Substitutions in a minibinder against a Morganellaceae restriction endonuclease fold toxin 5 domain-containing protein

Target sequence: MDTNFDGWKPAQCLFLEAKAKYDQFFKDGEPNDFYKNIKLKGKRSGYDSMINQARRQNLVCETLDNIPKSHWHFLEPISYEYFLTAFSMFPNITVFNTKL

Starting minibinder, 82 residues: QNIVRLKSLQAIRILENSDSDEKIEEAGKLALEYAEKYRDKADYIAEWAEMVEEARKNGSKKQKKEVFRMFWKSLLSYVESQ

This is the structural model for those sequences.
């Protein structure tokens, strides 16, 4: 009997990100000035670093034939809705609104 | 942690009611100390540690007041949720 032989495996999640309380970095649905425009260590804002992290994770997944995925869990709704859209160009990123 | 709550409330009141460079710097120095102490508790606190540090080094008075005040509000919310 092969009913307990599971040919399905969970999605290959290479990256797991949990971002609680990120709505505080937004104003009127957009990243606020200090999150978006203050360059940290002379390079990237917090916002740009967030985008770059997703970009790099997606690139890693792409170099592995798009088999592994990256899951991003945002607790609060404004940051969830924003990054759902902002990461839409990254095919290996899935964004969740995790309420806990 | 009642001590952290009281310091947060005090810092917020100072930042809302004073334009003194000395008081703003004192609130910012303490903000960095607490952001570093709590940075491993949550990713958003680590974000604050970086932004507070940068605002202390290179921020305008307005940026310092806003960043430091918003940090203290965030930390207050954190300790009240524990």
């Amino acid at each position: 009997m092969d009913t307990n032989f599971d040919g399905w495996k969970p999605a290959q999640c290479l990256f797991l990100e949990a971002k609680a309380k990120y709505d505080q970095f937004f104003k009127d649905g957009e990243p606020n000035d200090f999150y978006k425009n203050i360059k940290l260590k002379g390079k990237r804002s917090g916002y740009d670093s967030m985008i770059n992290q997703a970009r790099r994770q997606n690139l890693v997944c792409e170099t592995l034939d798009n088999i592994p995925k990256s899951h991003w869990h945002f607790l609060e709704p404004i940051s969830y809705e924003y990054f759902l859209t902002a990461f839409s160009m990254f095919p290996n990123i899935t964004v969740f609104n995790t309420k806990l | 942690q009642n001590i952290v709550r009281l310091k947060s409330l005090q810092a917020i009141r100072i930042l809302e009611n004073s334009d003194s460079d000395e008081k703003i710097e004192e609130a910012g120095k303490l903000a960095l100390e607490y952001a570093e102490k709590y940075r491993d508790k949550a990713d958003y606190i680590a974000e604050w540690a970086e932004m507070v540090e940068e605002a202390r080094k290179n921020g305008s008075k307005k940026q310092k007041k806003e960043v430091f005040r918003m940090f203290w509000k965030s930390l207050l919310s954190y300790v009240e949720s524990q």

The site comprised the target's helical aromatic residues Tyr22, Phe25, Phe34 and Tyr35, together with Gln24, Lys19, Lys21 and a loop running from Ile38 to Lys41. The binder met this surface with helices 3 and 4. All structures and outcomes described here were model predictions, and none was tested by experiment. Each mutant was made from and compared with the working design, meaning the best sequence up to that point.

(1) E66V replaced binder Glu66, which lay against target Phe34 from helix 4. The mutant greatly underperformed the starting design in silico. No reliable binding pose emerged. Valine is short, branched and less suited to helices, and it may have lacked the reach and charge that glutamate supplied.

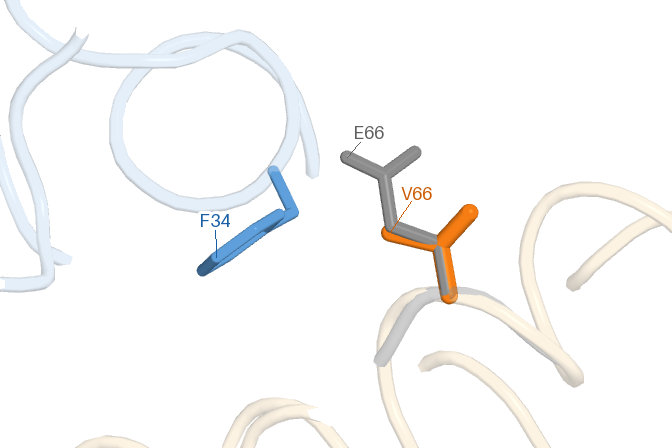
Superposed close-up of E66V near target Phe34, with the old side chain in gray, the new one in orange and the target in blue. These views use one predicted model apiece and draw its polar contacts as dashes; the description keeps to bonds found in a majority of the models.

(2) E66F exchanged the same glutamate, beside target Phe34, for an aromatic residue. This mutant was expected to be a far weaker binder. It could not be placed with confidence, suggesting that possible ring stacking was no substitute for a long, acidic side chain.

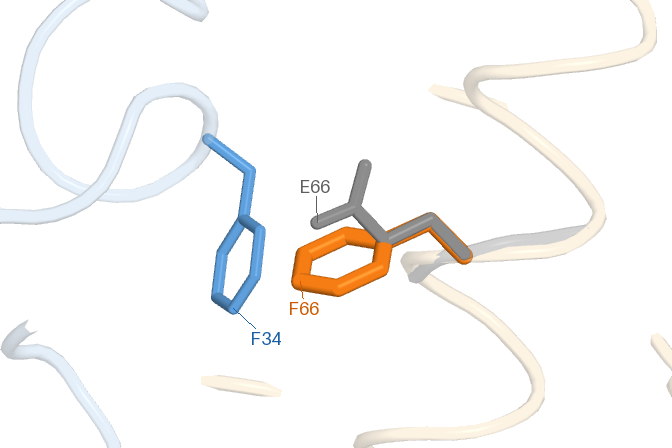
Superposed close-up of E66F with target Phe34.

(3) S74F altered the helix 4 serine that hydrogen-bonded to target Gln24. In silico, it underperformed by a wide margin. Its position on the target was uncertain. Phenylalanine cannot make the hydroxyl's hydrogen bond, and its ring may also have crowded Gln24.

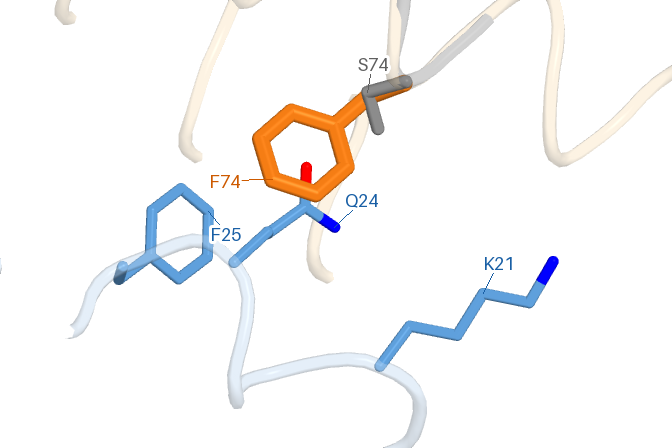
Superposed close-up of S74F with target Lys21, Gln24 and Phe25.

(4) Y44D put aspartate in place of the helix 3 tyrosine that rested on target Lys21, Tyr22 and Phe25. Much weaker binding was predicted. No dependable complex was obtained, and any attraction to Lys21 apparently failed to offset the loss of the ring's broad packing surface.

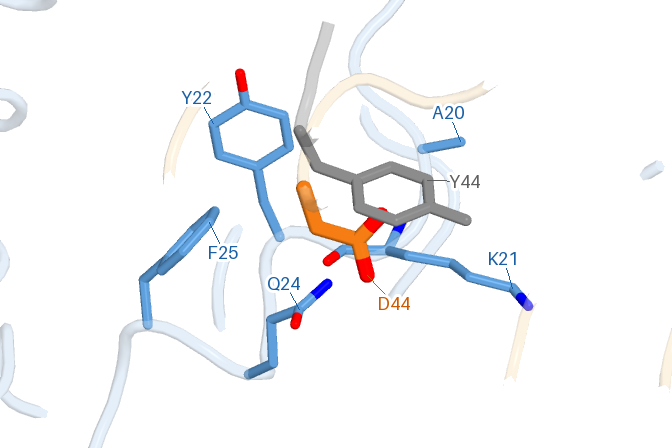
Superposed close-up of Y44D with target Lys21, Tyr22 and Phe25.

(5) Y44T replaced that tyrosine with a small, neutral residue opposite the same target side chains. It too underperformed heavily in silico. The pose was again unresolved, and the two results together pointed to the missing ring, more than the added charge, as the likely cause.

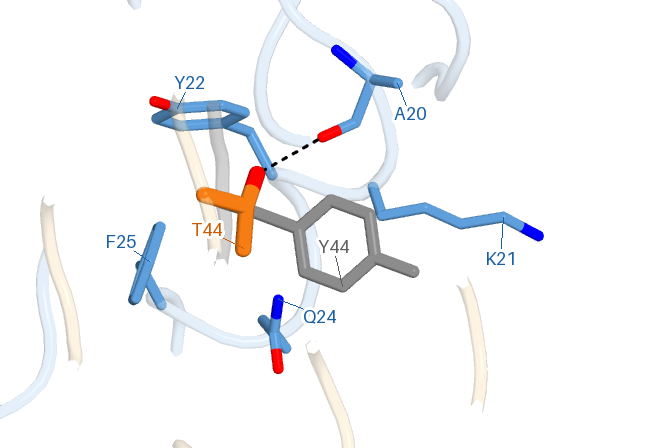
Close-up of Y44T with target Lys21, Tyr22 and Phe25.

(6) W48Y changed the helix 3 tryptophan that hydrogen-bonded to target Gln24 and lay against Gln24, Phe25 and Phe34. The mutant was expected to bind far more weakly. Its contacts could not be assigned reliably. Tyrosine is also aromatic and can donate a hydrogen bond, but it probably could not match the area or donor geometry of the indole.

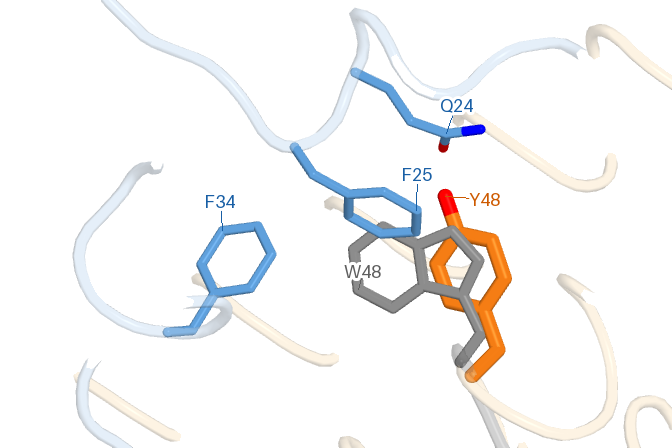
Superposed close-up of W48Y with target Gln24, Phe25 and Phe34.

(7) S77E introduced glutamate on helix 4, where serine had only grazed target Lys21. The mutant outperformed the starting sequence in silico and became the working design. Glu77 made no persistent contact with the target, so contacts did not explain the gain. Longer-range attraction to the site's lysines, or glutamate's greater preference for helices, may have contributed.

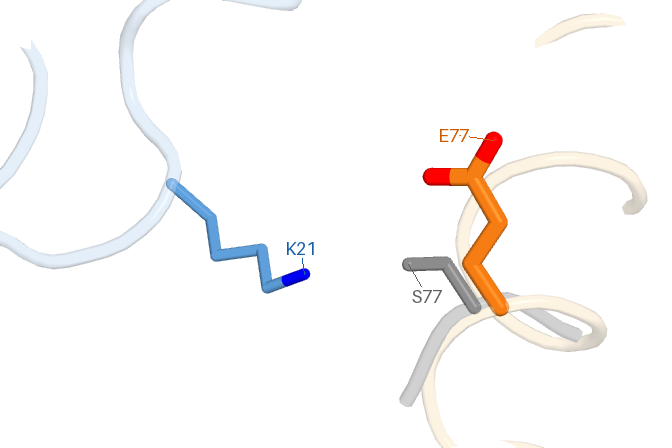
Close-up of S77E with target Lys21.

(8) E47A truncated the helix 3 glutamate that hydrogen-bonded to target Tyr22 and leaned on Tyr22 and Phe25. Relative to the working design, a much weaker binder was expected. No trustworthy pose was found. Alanine's methyl group was probably too small to fill the space beside these rings.

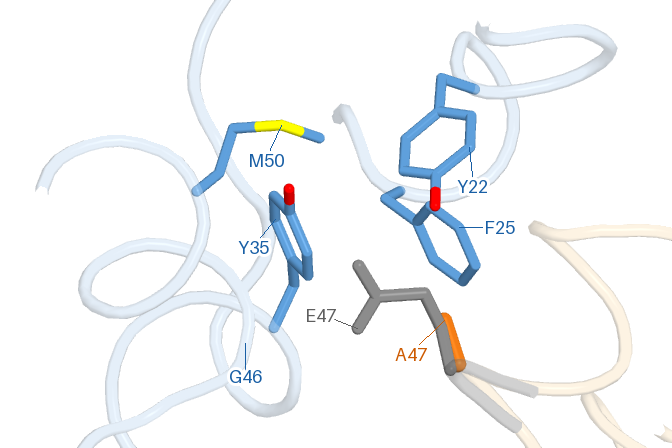
Superposed close-up of E47A with target Tyr22, Phe25 and Tyr35.

(9) E50D shortened binder Glu50 on helix 3, which touched target Leu40 and, in the starting design, had also formed a salt bridge with Lys41. This mutant was expected to be a stronger binder, and the substitution was retained alongside S77E. Asp50 still touched Leu40. A shorter, less flexible acid may have sat more easily beside the loop, although the unchanged contact offered no clear explanation.

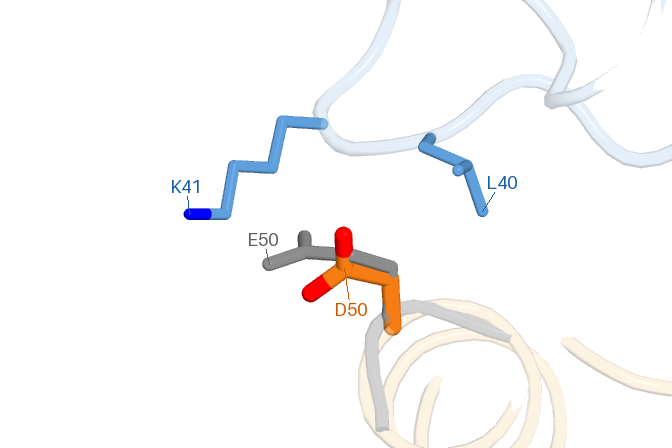
Close-up of E50D with target Leu40 and Lys41.

(10) D43G removed the helix 3 aspartate that formed a salt bridge with target Lys19, touched Tyr22 and sat near the like-charged Glu17. The mutant markedly underperformed in silico. The binder adopted a different pose, in which Gly43 had no lasting target contact. Losing the salt bridge and packing, perhaps with a loosened helix, likely outweighed any relief from repulsion.

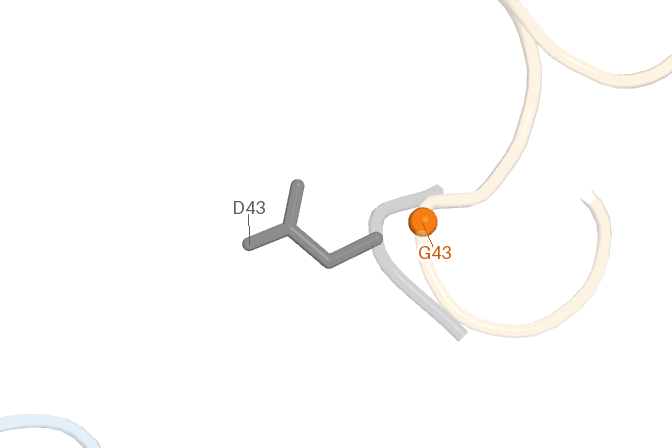
Superposed close-up of D43G, with no target residue near enough to be drawn.

(11) L32E placed a charge on helix 2, at a leucine that had no consistent contact with the target. Predicted binding was far weaker. The complex was poorly defined, and no direct contact accounted for this. Binder Leu32 may have supported the fold that held the binding helices in place.

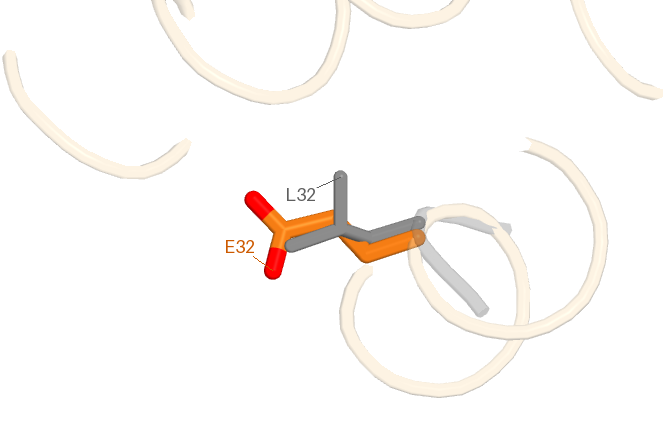
Superposed close-up of L32E, with no target residue near enough to be drawn.

(12) E54F substituted phenylalanine for the helix 3 glutamate lying along target Ile38, Lys39 and Leu40. It underperformed severely in silico. No convincing pose was obtained. Despite its hydrophobic residues, this lysine-bearing loop may have favored an acidic partner.

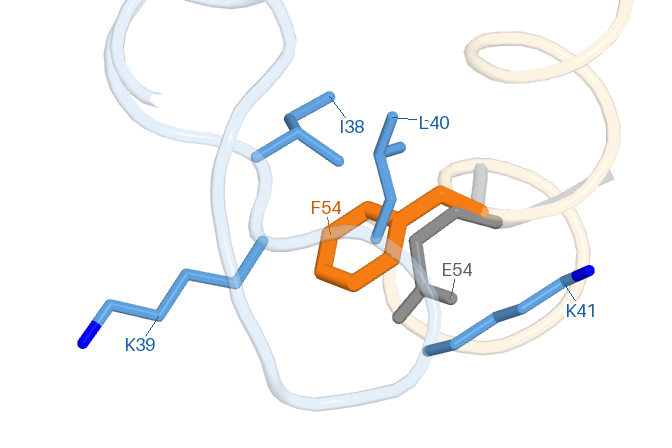
Superposed close-up of E54F with target Ile38, Lys39, Leu40 and Lys41.

(13) M51F replaced the helix 3 methionine nestled against target Phe25 and Phe34. The result was expected to be a much weaker binder. Its placement was uncertain, possibly because a rigid ring could not fit where the flexible methionine had adapted to the target's aromatic residues.

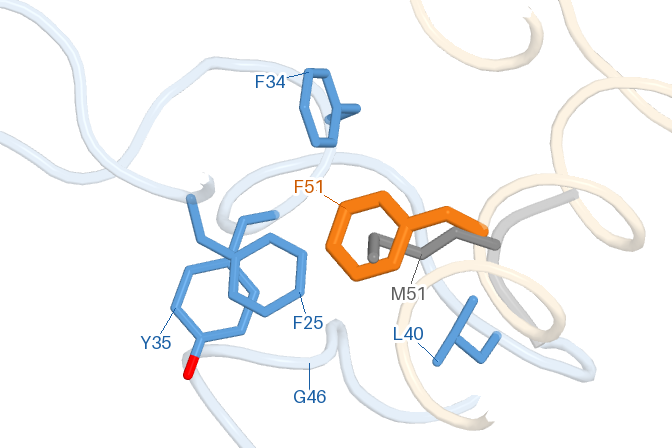
Superposed close-up of M51F with target Phe25, Phe34, Tyr35 and Leu40.

(14) E54Q converted binder Glu54, adjacent to target Ile38, Lys39 and Leu40, into its neutral amide. In silico, the mutant greatly underperformed the working design. The pose changed, with Gln54 now touching target Leu75 and Leu100 and hydrogen-bonding to the Leu100 backbone. Because glutamine is close to glutamate in size, the charge lost in both position 54 mutants probably helped to favor the original pose.

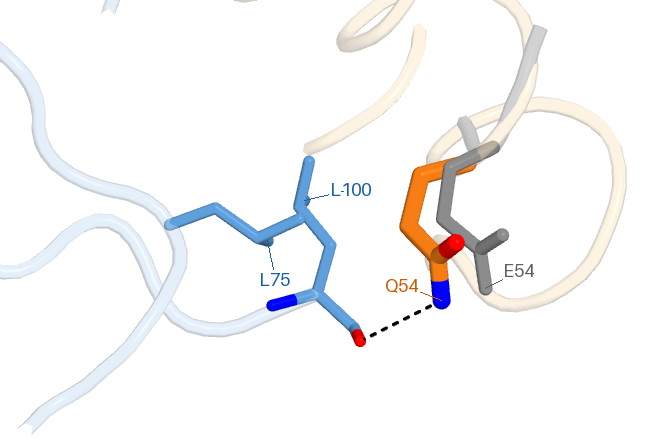
Superposed close-up of E54Q with target Leu75 and Leu100.

(15) E66D shortened the helix 4 glutamate next to target Phe34 by one methylene group. Far weaker binding was expected. The binder was positioned differently, and Asp66 maintained no target contact. Taken with the valine and phenylalanine mutants, this suggested that neither charge nor hydrophobicity alone sufficed, and that glutamate's length and helical preference also mattered.

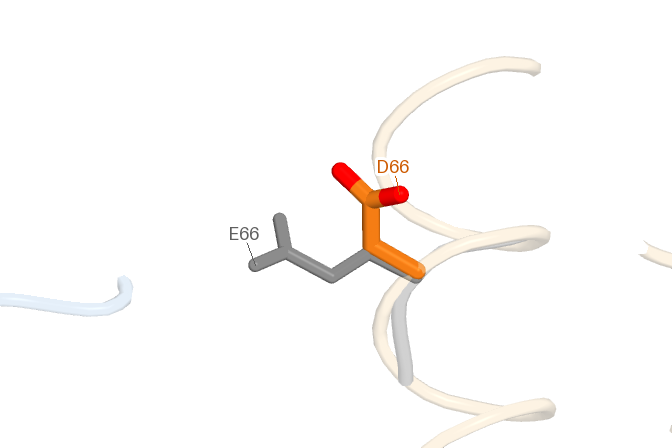
Superposed close-up of E66D, with no target residue near enough to be drawn.

(16) E47L put leucine in place of binder Glu47, which hydrogen-bonded to target Tyr22 and lay against Tyr22 and Phe25. The mutant outperformed the working design in silico and replaced it. Leu47 contacted target Phe25 and Tyr35. Binder Asp43 took over hydrogen bonding to Tyr22 and was no longer close to target Glu17, while binder Glu54 lost contact with Lys39. Given the alanine result, position 47 appeared to need enough nonpolar bulk to meet the aromatic rings, whereas its charge was dispensable.

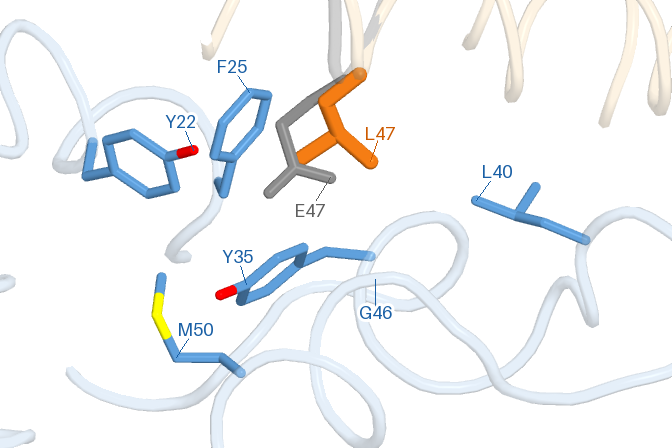
Close-up of E47L with target Tyr22, Phe25, Tyr35 and Leu40.

The best design overall combined E47L, E50D and S77E, and it was expected to be a far stronger binder than the starting sequence. Its interface was predicted with confidence.

Final sequence: QNIVRLKSLQAIRILENSDSDEKIEEAGKLALEYAEKYRDKADYIALWADMVEEARKNGSKKQKKEVFRMFWKSLLEYVESQ

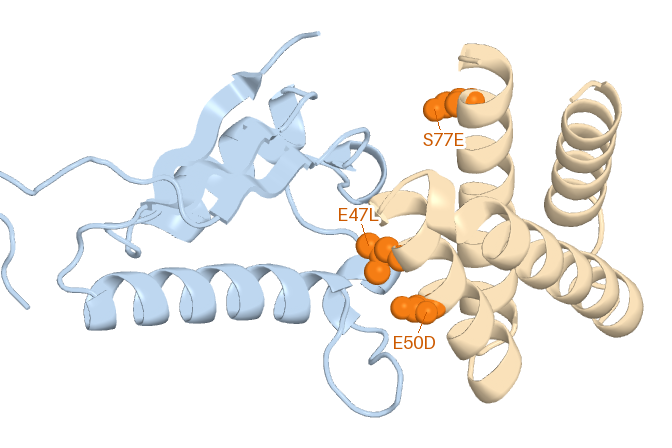
The whole final complex, with the target in pale blue, the binder in pale orange and the side chains that differ from the start as orange spheres.

For this target, the predictions favored a binder that covered the aromatic patch with a closely fitted hydrophobic face on helix 3. That face comprised the Tyr44 ring against target Lys21, Tyr22 and Phe25, the Trp48 indole against Gln24, Phe25 and Phe34, aliphatic Leu47 against Phe25 and Tyr35, and flexible Met51 against Phe25, Phe34 and Leu40. From helix 4, Glu66, Val67 and Met70 gathered around target Phe34, while the small Ser74 hydrogen-bonded to Gln24.

Around this core, the predictions favored acidic binder residues: Asp43 paired with target Lys19, Asp50 and Glu54 beside the Leu40 loop, and Glu77 without a fixed partner. They disfavored smaller side chains at positions 43, 44, 47 and 48, phenylalanine at 51 or 74, loss of the charge at 54, and every replacement tried for Glu66. Away from the interface, they also favored keeping binder Leu32 over placing an acid there.